Tuning a minibinder against an Enterococcus intramembrane protease

The target is a CPBP family intramembrane metalloprotease from Enterococcus, and the sequence used here may cover just one domain of it. The site is a mostly helical, largely hydrophobic surface with an adjoining loop.

Target sequence: MLSYLLFNQGIEINDASFTWFSIVNALIFAPFTEEIVNRFCLIWLNHSSILKYATLFLSSVLFSIGHQTVLSSNFYMFWTYIILGLCLGYIYIKTENIWYSITVHFAYNFIVMLVLLY

The binder has 81 residues in three helices, with the first two facing the site.

Starting binder sequence: GPEEERRRRYRQLQIRFFMYTVLFRAELALDAGDPAAFLYALGLDGLARRARAAGDPELAEEIEREAARIRRELERLRRRR

The structures and binding effects described here may be plausible, but all are computed and none is measured. At each step, a script makes substitutions in the parent sequence, meaning the best design so far. Because they arrive together, explanations for any one substitution are inferences.

What does T21G/L47Q do to the starting design? Binder Thr21, in helix 1, rests against target Phe32 and Ile36, while binder Leu47, in helix 2, meets target Phe40 and Cys41. Predicted affinity is far lower, so the parent sequence stays. No reliable bound arrangement emerges. Glycine removes a side chain and glutamine brings a polar amide to a greasy patch, which could loosen both helices' hold.

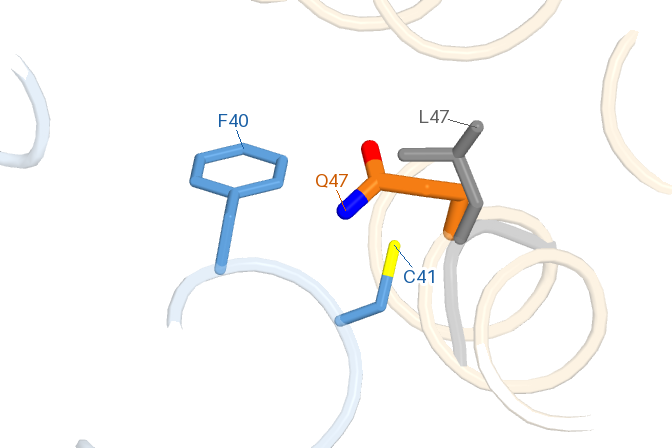
L47Q is laid onto the earlier design's pose, with the old side chain gray, the new one orange, and target Phe40 and Cys41 blue. These views use one predicted model apiece and draw its polar contacts as dashes; the discussion ignores those that don't recur across predictions.

How does A36Q/R50I fare? In binder helix 2, Ala36 has no lasting target contact, while Arg50 lies against target Phe40 and hydrogen bonds to Tyr92 and the backbone of Phe40 and Ile43. The pair is computed to be favorable and enters the parent sequence. Binder Gln36 grazes target Gly66, and Ile50 keeps the Phe40 packing without the hydrogen bonds. A compact hydrocarbon may suit that aromatic ring better than a flexible, charged side chain.

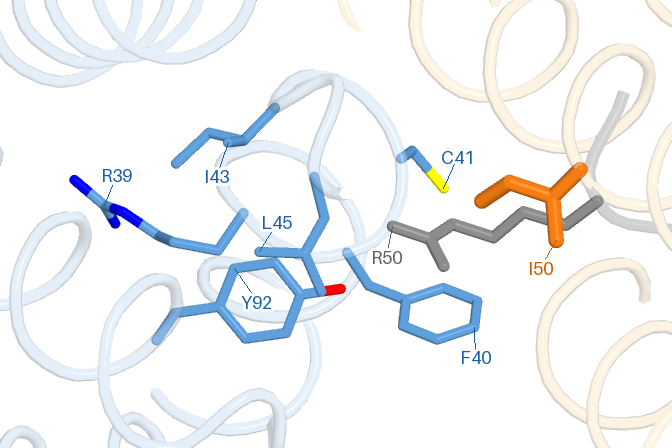
R50I is shown with nearby target residues, including Phe40, Ile43 and Tyr92.

What about T21V/G43A? Binder Thr21 now sits against target Phe32 and Thr33, and Gly43, in binder helix 2, only brushes target Val37 and Cys41. Predicted affinity is higher, and both substitutions carry forward. Val21 reaches target Ile36 as well as Phe32 and Thr33, while Ala43 settles against Val37 and Cys41. Swapping a hydroxyl for a methyl and filling a small gap probably improve the hydrophobic fit. The gain comes despite lost contacts from binder Val22, Arg25 and Arg49 to target Val37, Phe29 and the Cys41 backbone, respectively.

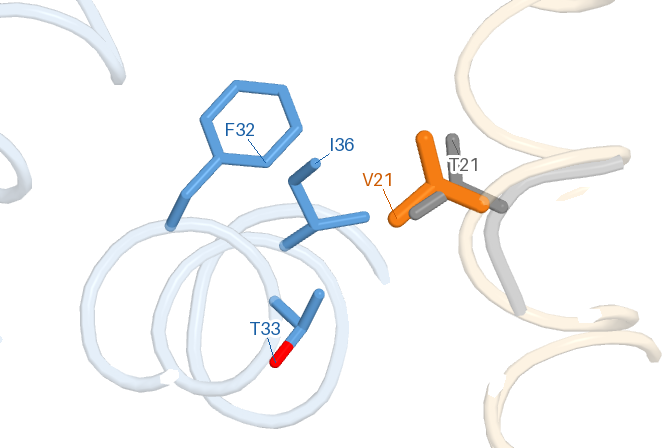
T21V appears beside target Phe32, Thr33 and Ile36.

What happens with L42Y/A43L? In helix 2, binder Leu42 lightly touches the target's own Leu42, and binder Ala43 contacts target Val37 and Cys41. This step is computed to be strongly unfavorable and is discarded. The variant cannot be placed on the target with confidence. One plausible reading is that the space around alanine is too shallow for leucine, though the bulky tyrosine may also interfere.

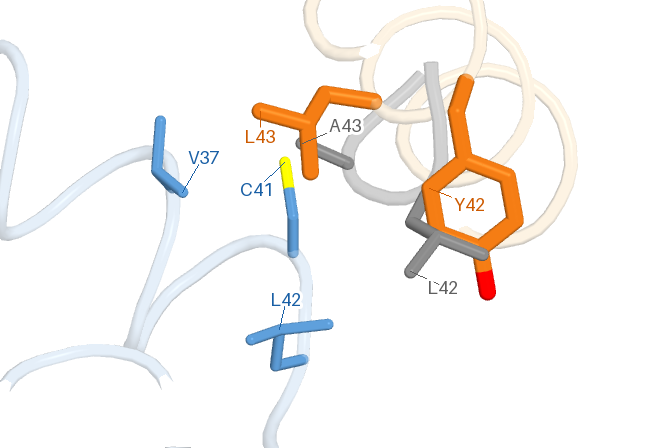
A43L and L42Y are shown with target Val37, Cys41 and Leu42.

Where does F18L/R49E lead? Binder Phe18, in helix 1, nestles among target Ile36, Phe40 and Ile98, and binder Arg49, in helix 2, lies against target Trp44. The variant has much lower predicted affinity and is dropped. There is no dependable complex to inspect, but leucine may not span the patch that phenylalanine covers, and glutamate cannot offer the attraction that a cation has for a tryptophan ring.

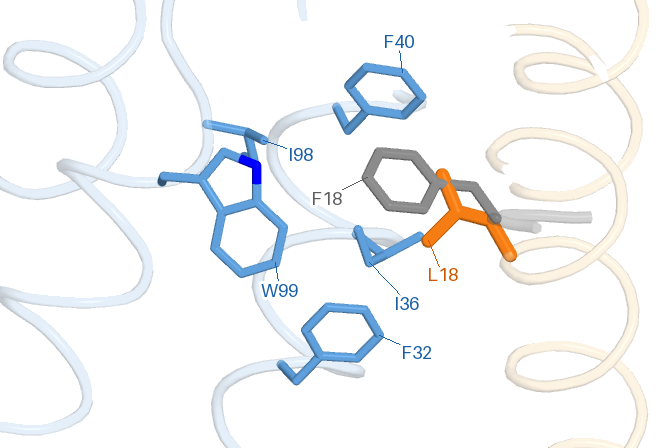
F18L is drawn among target Phe32, Ile36, Phe40, Ile98 and Trp99.

How does the site respond to R25H/R49I/I50L? Binder Arg25, in helix 1, touches and hydrogen bonds to target Thr33, while binder Arg49 and Ile50 meet target Trp44 and Phe40, respectively. Predicted affinity is far lower, leaving the parent sequence unchanged. All three new residues keep those interactions. Elsewhere, binder Ile15 gains target Phe40, but binder Val21 loses target Thr33 and Ile36, which suggests that helix 1 is seated less well.

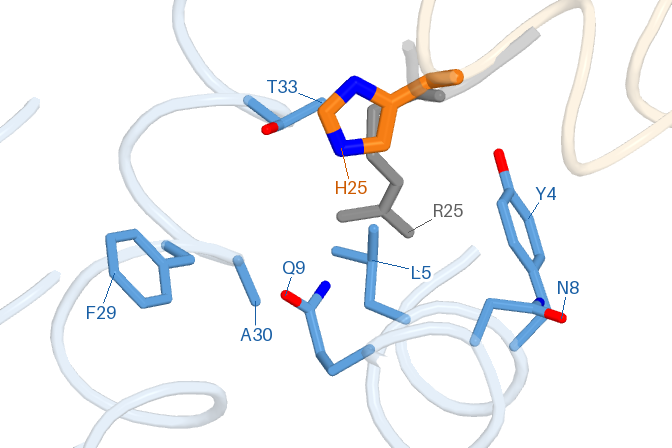
R25H is shown with surrounding target residues, including Phe29, Ala30 and Thr33.

What is the effect of F18I/A43F? Binder Phe18 bridges target Ile36, Phe40 and Ile98, and binder Ala43 sits against target Val37 and Cys41. The combination is computed to be very unfavorable and is not kept. No convincing binding mode is found. Like the earlier changes at these positions, it removes a ring at 18 and adds bulk at 43, so it may leave a hollow in one place and crowd another.

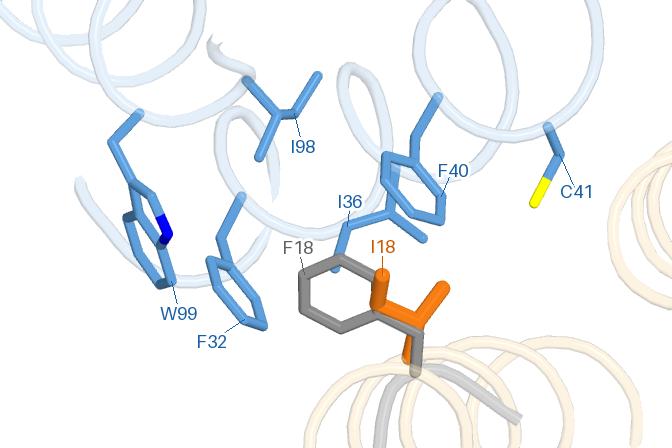
F18I is laid onto the earlier design's pose, near target Ile36, Phe40 and Ile98.

What comes of shortening two side chains with Q14N/I50V? Binder Gln14, in helix 1, skims target Phe40, Ile98 and Trp99, and binder Ile50 leans on Phe40. Predicted affinity is much lower, and the parent sequence stands. Val50 still meets Phe40, but Asn14 has no persistent target contact. Each side chain is one carbon smaller, so reduced reach and coverage are a likely cost.

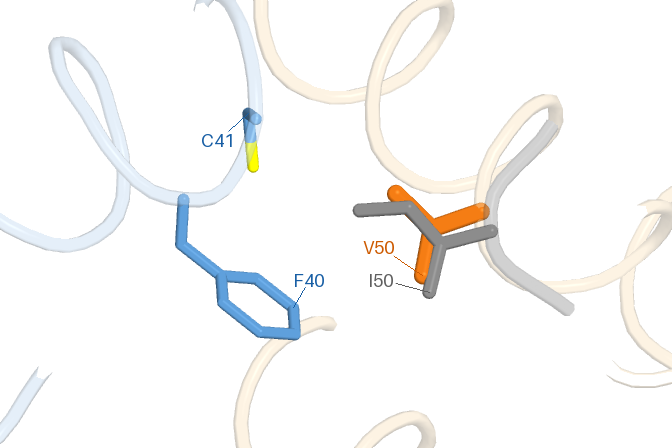
I50V appears next to target Phe40 and Cys41.

How does L42H/I50L compare? Binder Leu42 has a glancing contact with target Leu42, and binder Ile50 adjoins target Phe40. This pair is computed to be unfavorable and is set aside. Both contacts survive, and binder Ile15 also reaches Phe40, so the contacts alone do not explain the result. Histidine's polarity or leucine's different branching could be responsible.

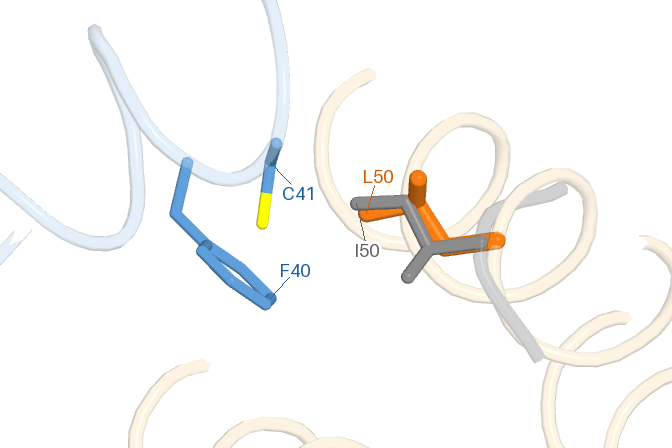
I50L is drawn with target Phe40 and Cys41.

And R49D/I50M? These neighboring binder positions hold the arginine against target Trp44 and the isoleucine against target Phe40. Predicted affinity is lower, so neither substitution is retained. Met50 stays on Phe40, while Asp49 leaves Trp44 and only grazes target His47. A short, negative side chain probably makes a poor substitute for arginine beside the tryptophan, although methionine's flexibility may cost something too.

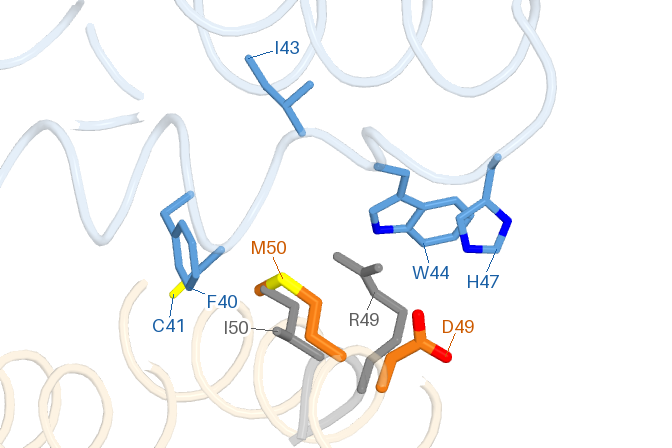
I50M and R49D are shown near target Phe40, Trp44 and His47.

What follows from I63L/R81Q? Binder Ile63 lies in helix 3 and Arg81 ends the chain, and neither has a stable contact with the target. The step is computed to be favorable, giving a new parent sequence. Leu63 and Gln81 also stay off the interface, but binder Arg49 regains its hydrogen bond to the backbone of target Cys41. An indirect adjustment of the helical bundle is possible, though the contacts do not show how it would arise.

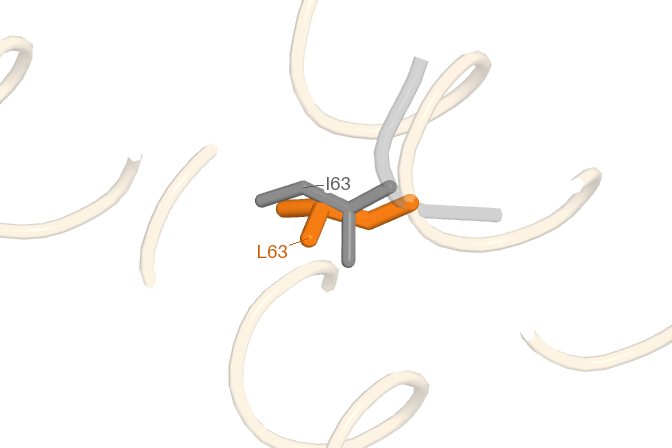
I63L is shown with no target residue close enough to be drawn.

What does L47I/I50F bring? Binder Leu47 covers target Phe40 and Cys41, and binder Ile50 meets Phe40 from about one helical turn away. Predicted affinity is far lower, and the variant is rejected. Its position on the target is uncertain. Branching closer to the backbone at 47, a large ring at 50, or both may spoil a close fit around Phe40.

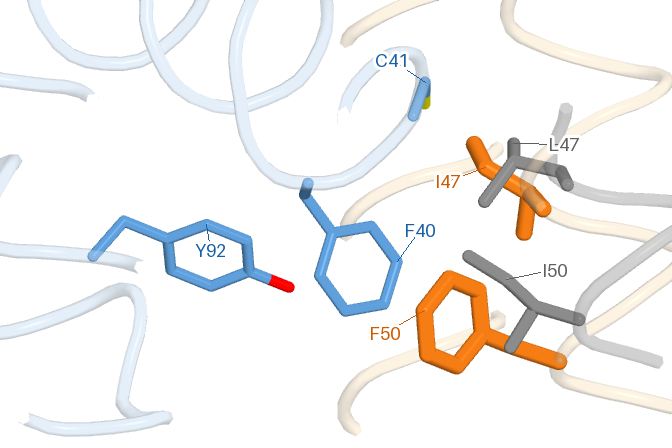
L47I and I50F appear with target Phe40, Cys41 and Tyr92.

How does trading glutamines for hydrocarbons in Q14V/Q36L turn out? Binder Gln14 now rests on target Phe40, while binder Gln36 just reaches target Gly66. The trade is computed to be strongly unfavorable and is not adopted. Leu36 lies against target Gly66 and Gln68, but Val14 has no lasting contact, and binder Arg11 also loses Phe40. Extra packing at the edge apparently cannot make up for less coverage of that ring.

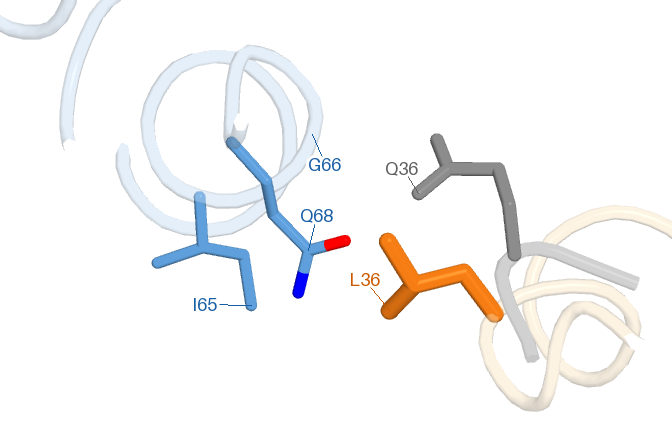
Q36L is drawn beside target Ile65, Gly66 and Gln68.

What happens under R11Y/R49E/I50L? Binder Arg11, in helix 1, and Ile50 both touch target Phe40. Binder Arg49 lies on target Trp44 and hydrogen bonds to the Cys41 backbone. Predicted affinity is much lower, so the parent sequence holds. Tyr11 and Leu50 keep Phe40, whereas Glu49 exchanges arginine's interactions for a hydrogen bond to target His47. That may be a poor exchange, though the other substitutions could share the blame.

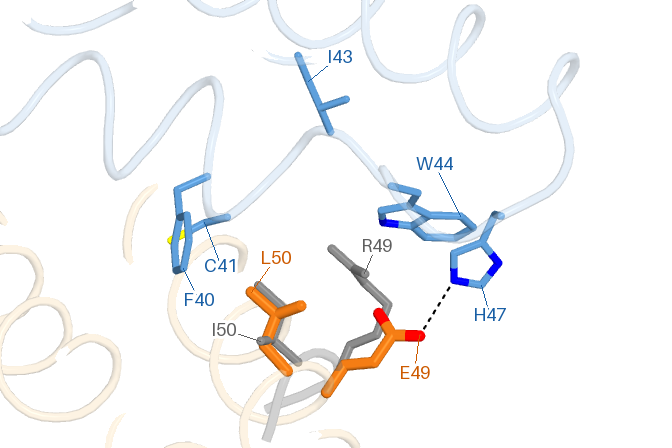
R49E and I50L are shown with target Phe40, Cys41, Ile43, Trp44 and His47.

How does V21R/R49A perform? Binder Val21 fits against target Phe32, Thr33 and Ile36, and binder Arg49 engages target Trp44 and the Cys41 backbone. The result is computed to be very unfavorable, and the pair is dropped. Arg21 keeps Phe32 and hydrogen bonds to Thr33 but loses Ile36, while Ala49 has no steady partner. Although binder Phe18 gains target Phe32, putting a charge in a hydrophobic patch and uncovering Trp44 probably cost more.

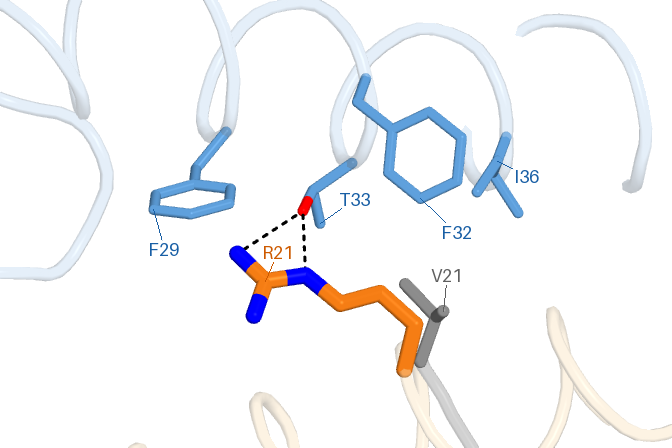
V21R appears among target Phe29, Phe32, Thr33 and Ile36.

What results from F18S/L42E? Binder Phe18 contacts target Ile36, Phe40 and Ile98, while binder Leu42 brushes target Leu42 and Leu62. Predicted affinity is far lower, and nothing carries forward. The modelling yields no trustworthy complex. A small hydroxyl side chain and a carboxylate are both likely to be poor partners for these nonpolar surfaces.

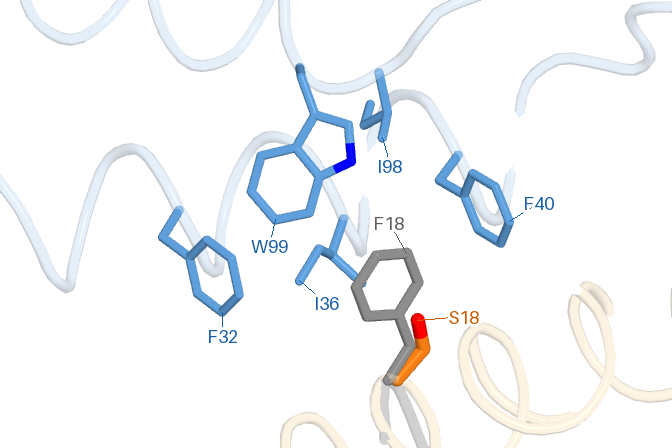
F18S is laid onto the earlier design's pose, near target Ile36, Phe40 and Ile98.

Where does Q14W/R49L take the design? Binder Gln14 touches target Phe40, and binder Arg49 meets target Trp44 while hydrogen bonding to the Cys41 backbone. This step is computed to be strongly unfavorable, and the parent sequence remains. Trp14 contacts target Trp99 instead of Phe40, which binder Arg11 also loses. Leu49 keeps Trp44, but its side chain cannot hydrogen bond. Added hydrophobicity seems not to replace these particular interactions.

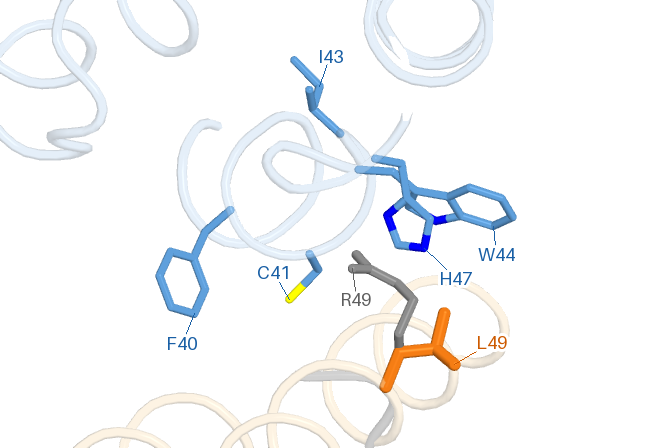
R49L is drawn near target Cys41, Trp44 and His47.

What does I15T/R25K/I70V change? Binder Arg25 rests against target Thr33, while binder Ile15, in helix 1, and Ile70, in helix 3, have no consistent target contact. Predicted affinity is higher, and all three substitutions are kept. Lys25 still meets Thr33, and neither Thr15 nor Val70 gains a steady partner, so the contacts leave this improvement unexplained.

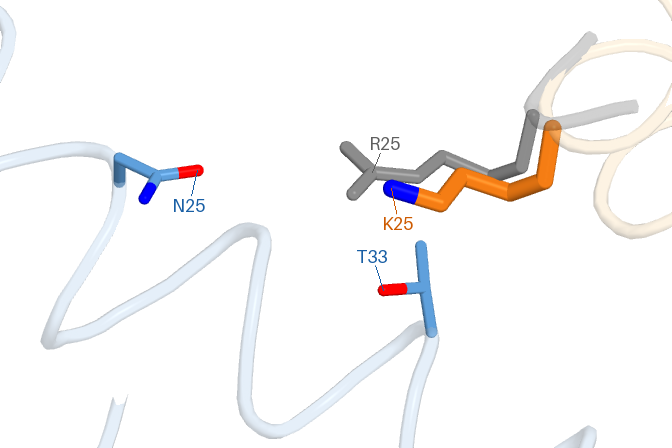
R25K is shown beside target Asn25 and Thr33.

That variant is the best design overall. It carries I15T/T21V/R25K/A36Q/G43A/R50I/I63L/I70V/R81Q, its interface is modelled with confidence, and its predicted affinity is far higher than that of the starting design.

Final binder sequence: GPEEERRRRYRQLQTRFFMYVVLFKAELALDAGDPQAFLYALALDGLARIARAAGDPELAEELEREAARVRRELERLRRRQ

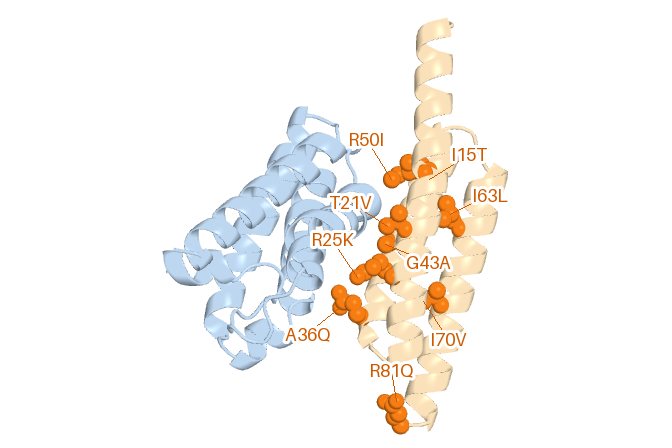
The whole final complex shows the target in pale blue and the binder in pale orange, with side chains that differ from the start as orange spheres.

For this target, the predictions favor two helices fitted closely around the surface from target Phe32 to Trp44. Target Phe40 is the hub, surrounded by binder Arg11, Gln14, Phe18, Leu47 and Ile50. The preferred binders have an aromatic ring at 18, leucine at 47, isoleucine at 50 and the reach of glutamine at 14. They also have small hydrophobic side chains nearby: valine at 21, against target Phe32, Thr33 and Ile36, and alanine at 43, against target Val37 and Cys41.

Toward the edges, the predictions favor arginine at binder position 49, where it can both cover target Trp44 and hydrogen bond to the Cys41 backbone, and they accommodate lysine or arginine at 25, beside target Thr33. Binder Phe17 contacts target Phe32, and binder Leu39 and Tyr40 contact target Val37, but alternatives there are untested.

Since no substitution is tested alone, the cautions rest on patterns across variants. The predictions argue against removing the binder's ring at 18, adding bulk at 43, putting glycine or a charge at 21, making 42 or 47 polar, or replacing Gln14 or Arg49. Even conservative swaps of Leu47 and Ile50 accompany lower predicted affinity, so side chain shape appears to matter here along with hydrophobicity.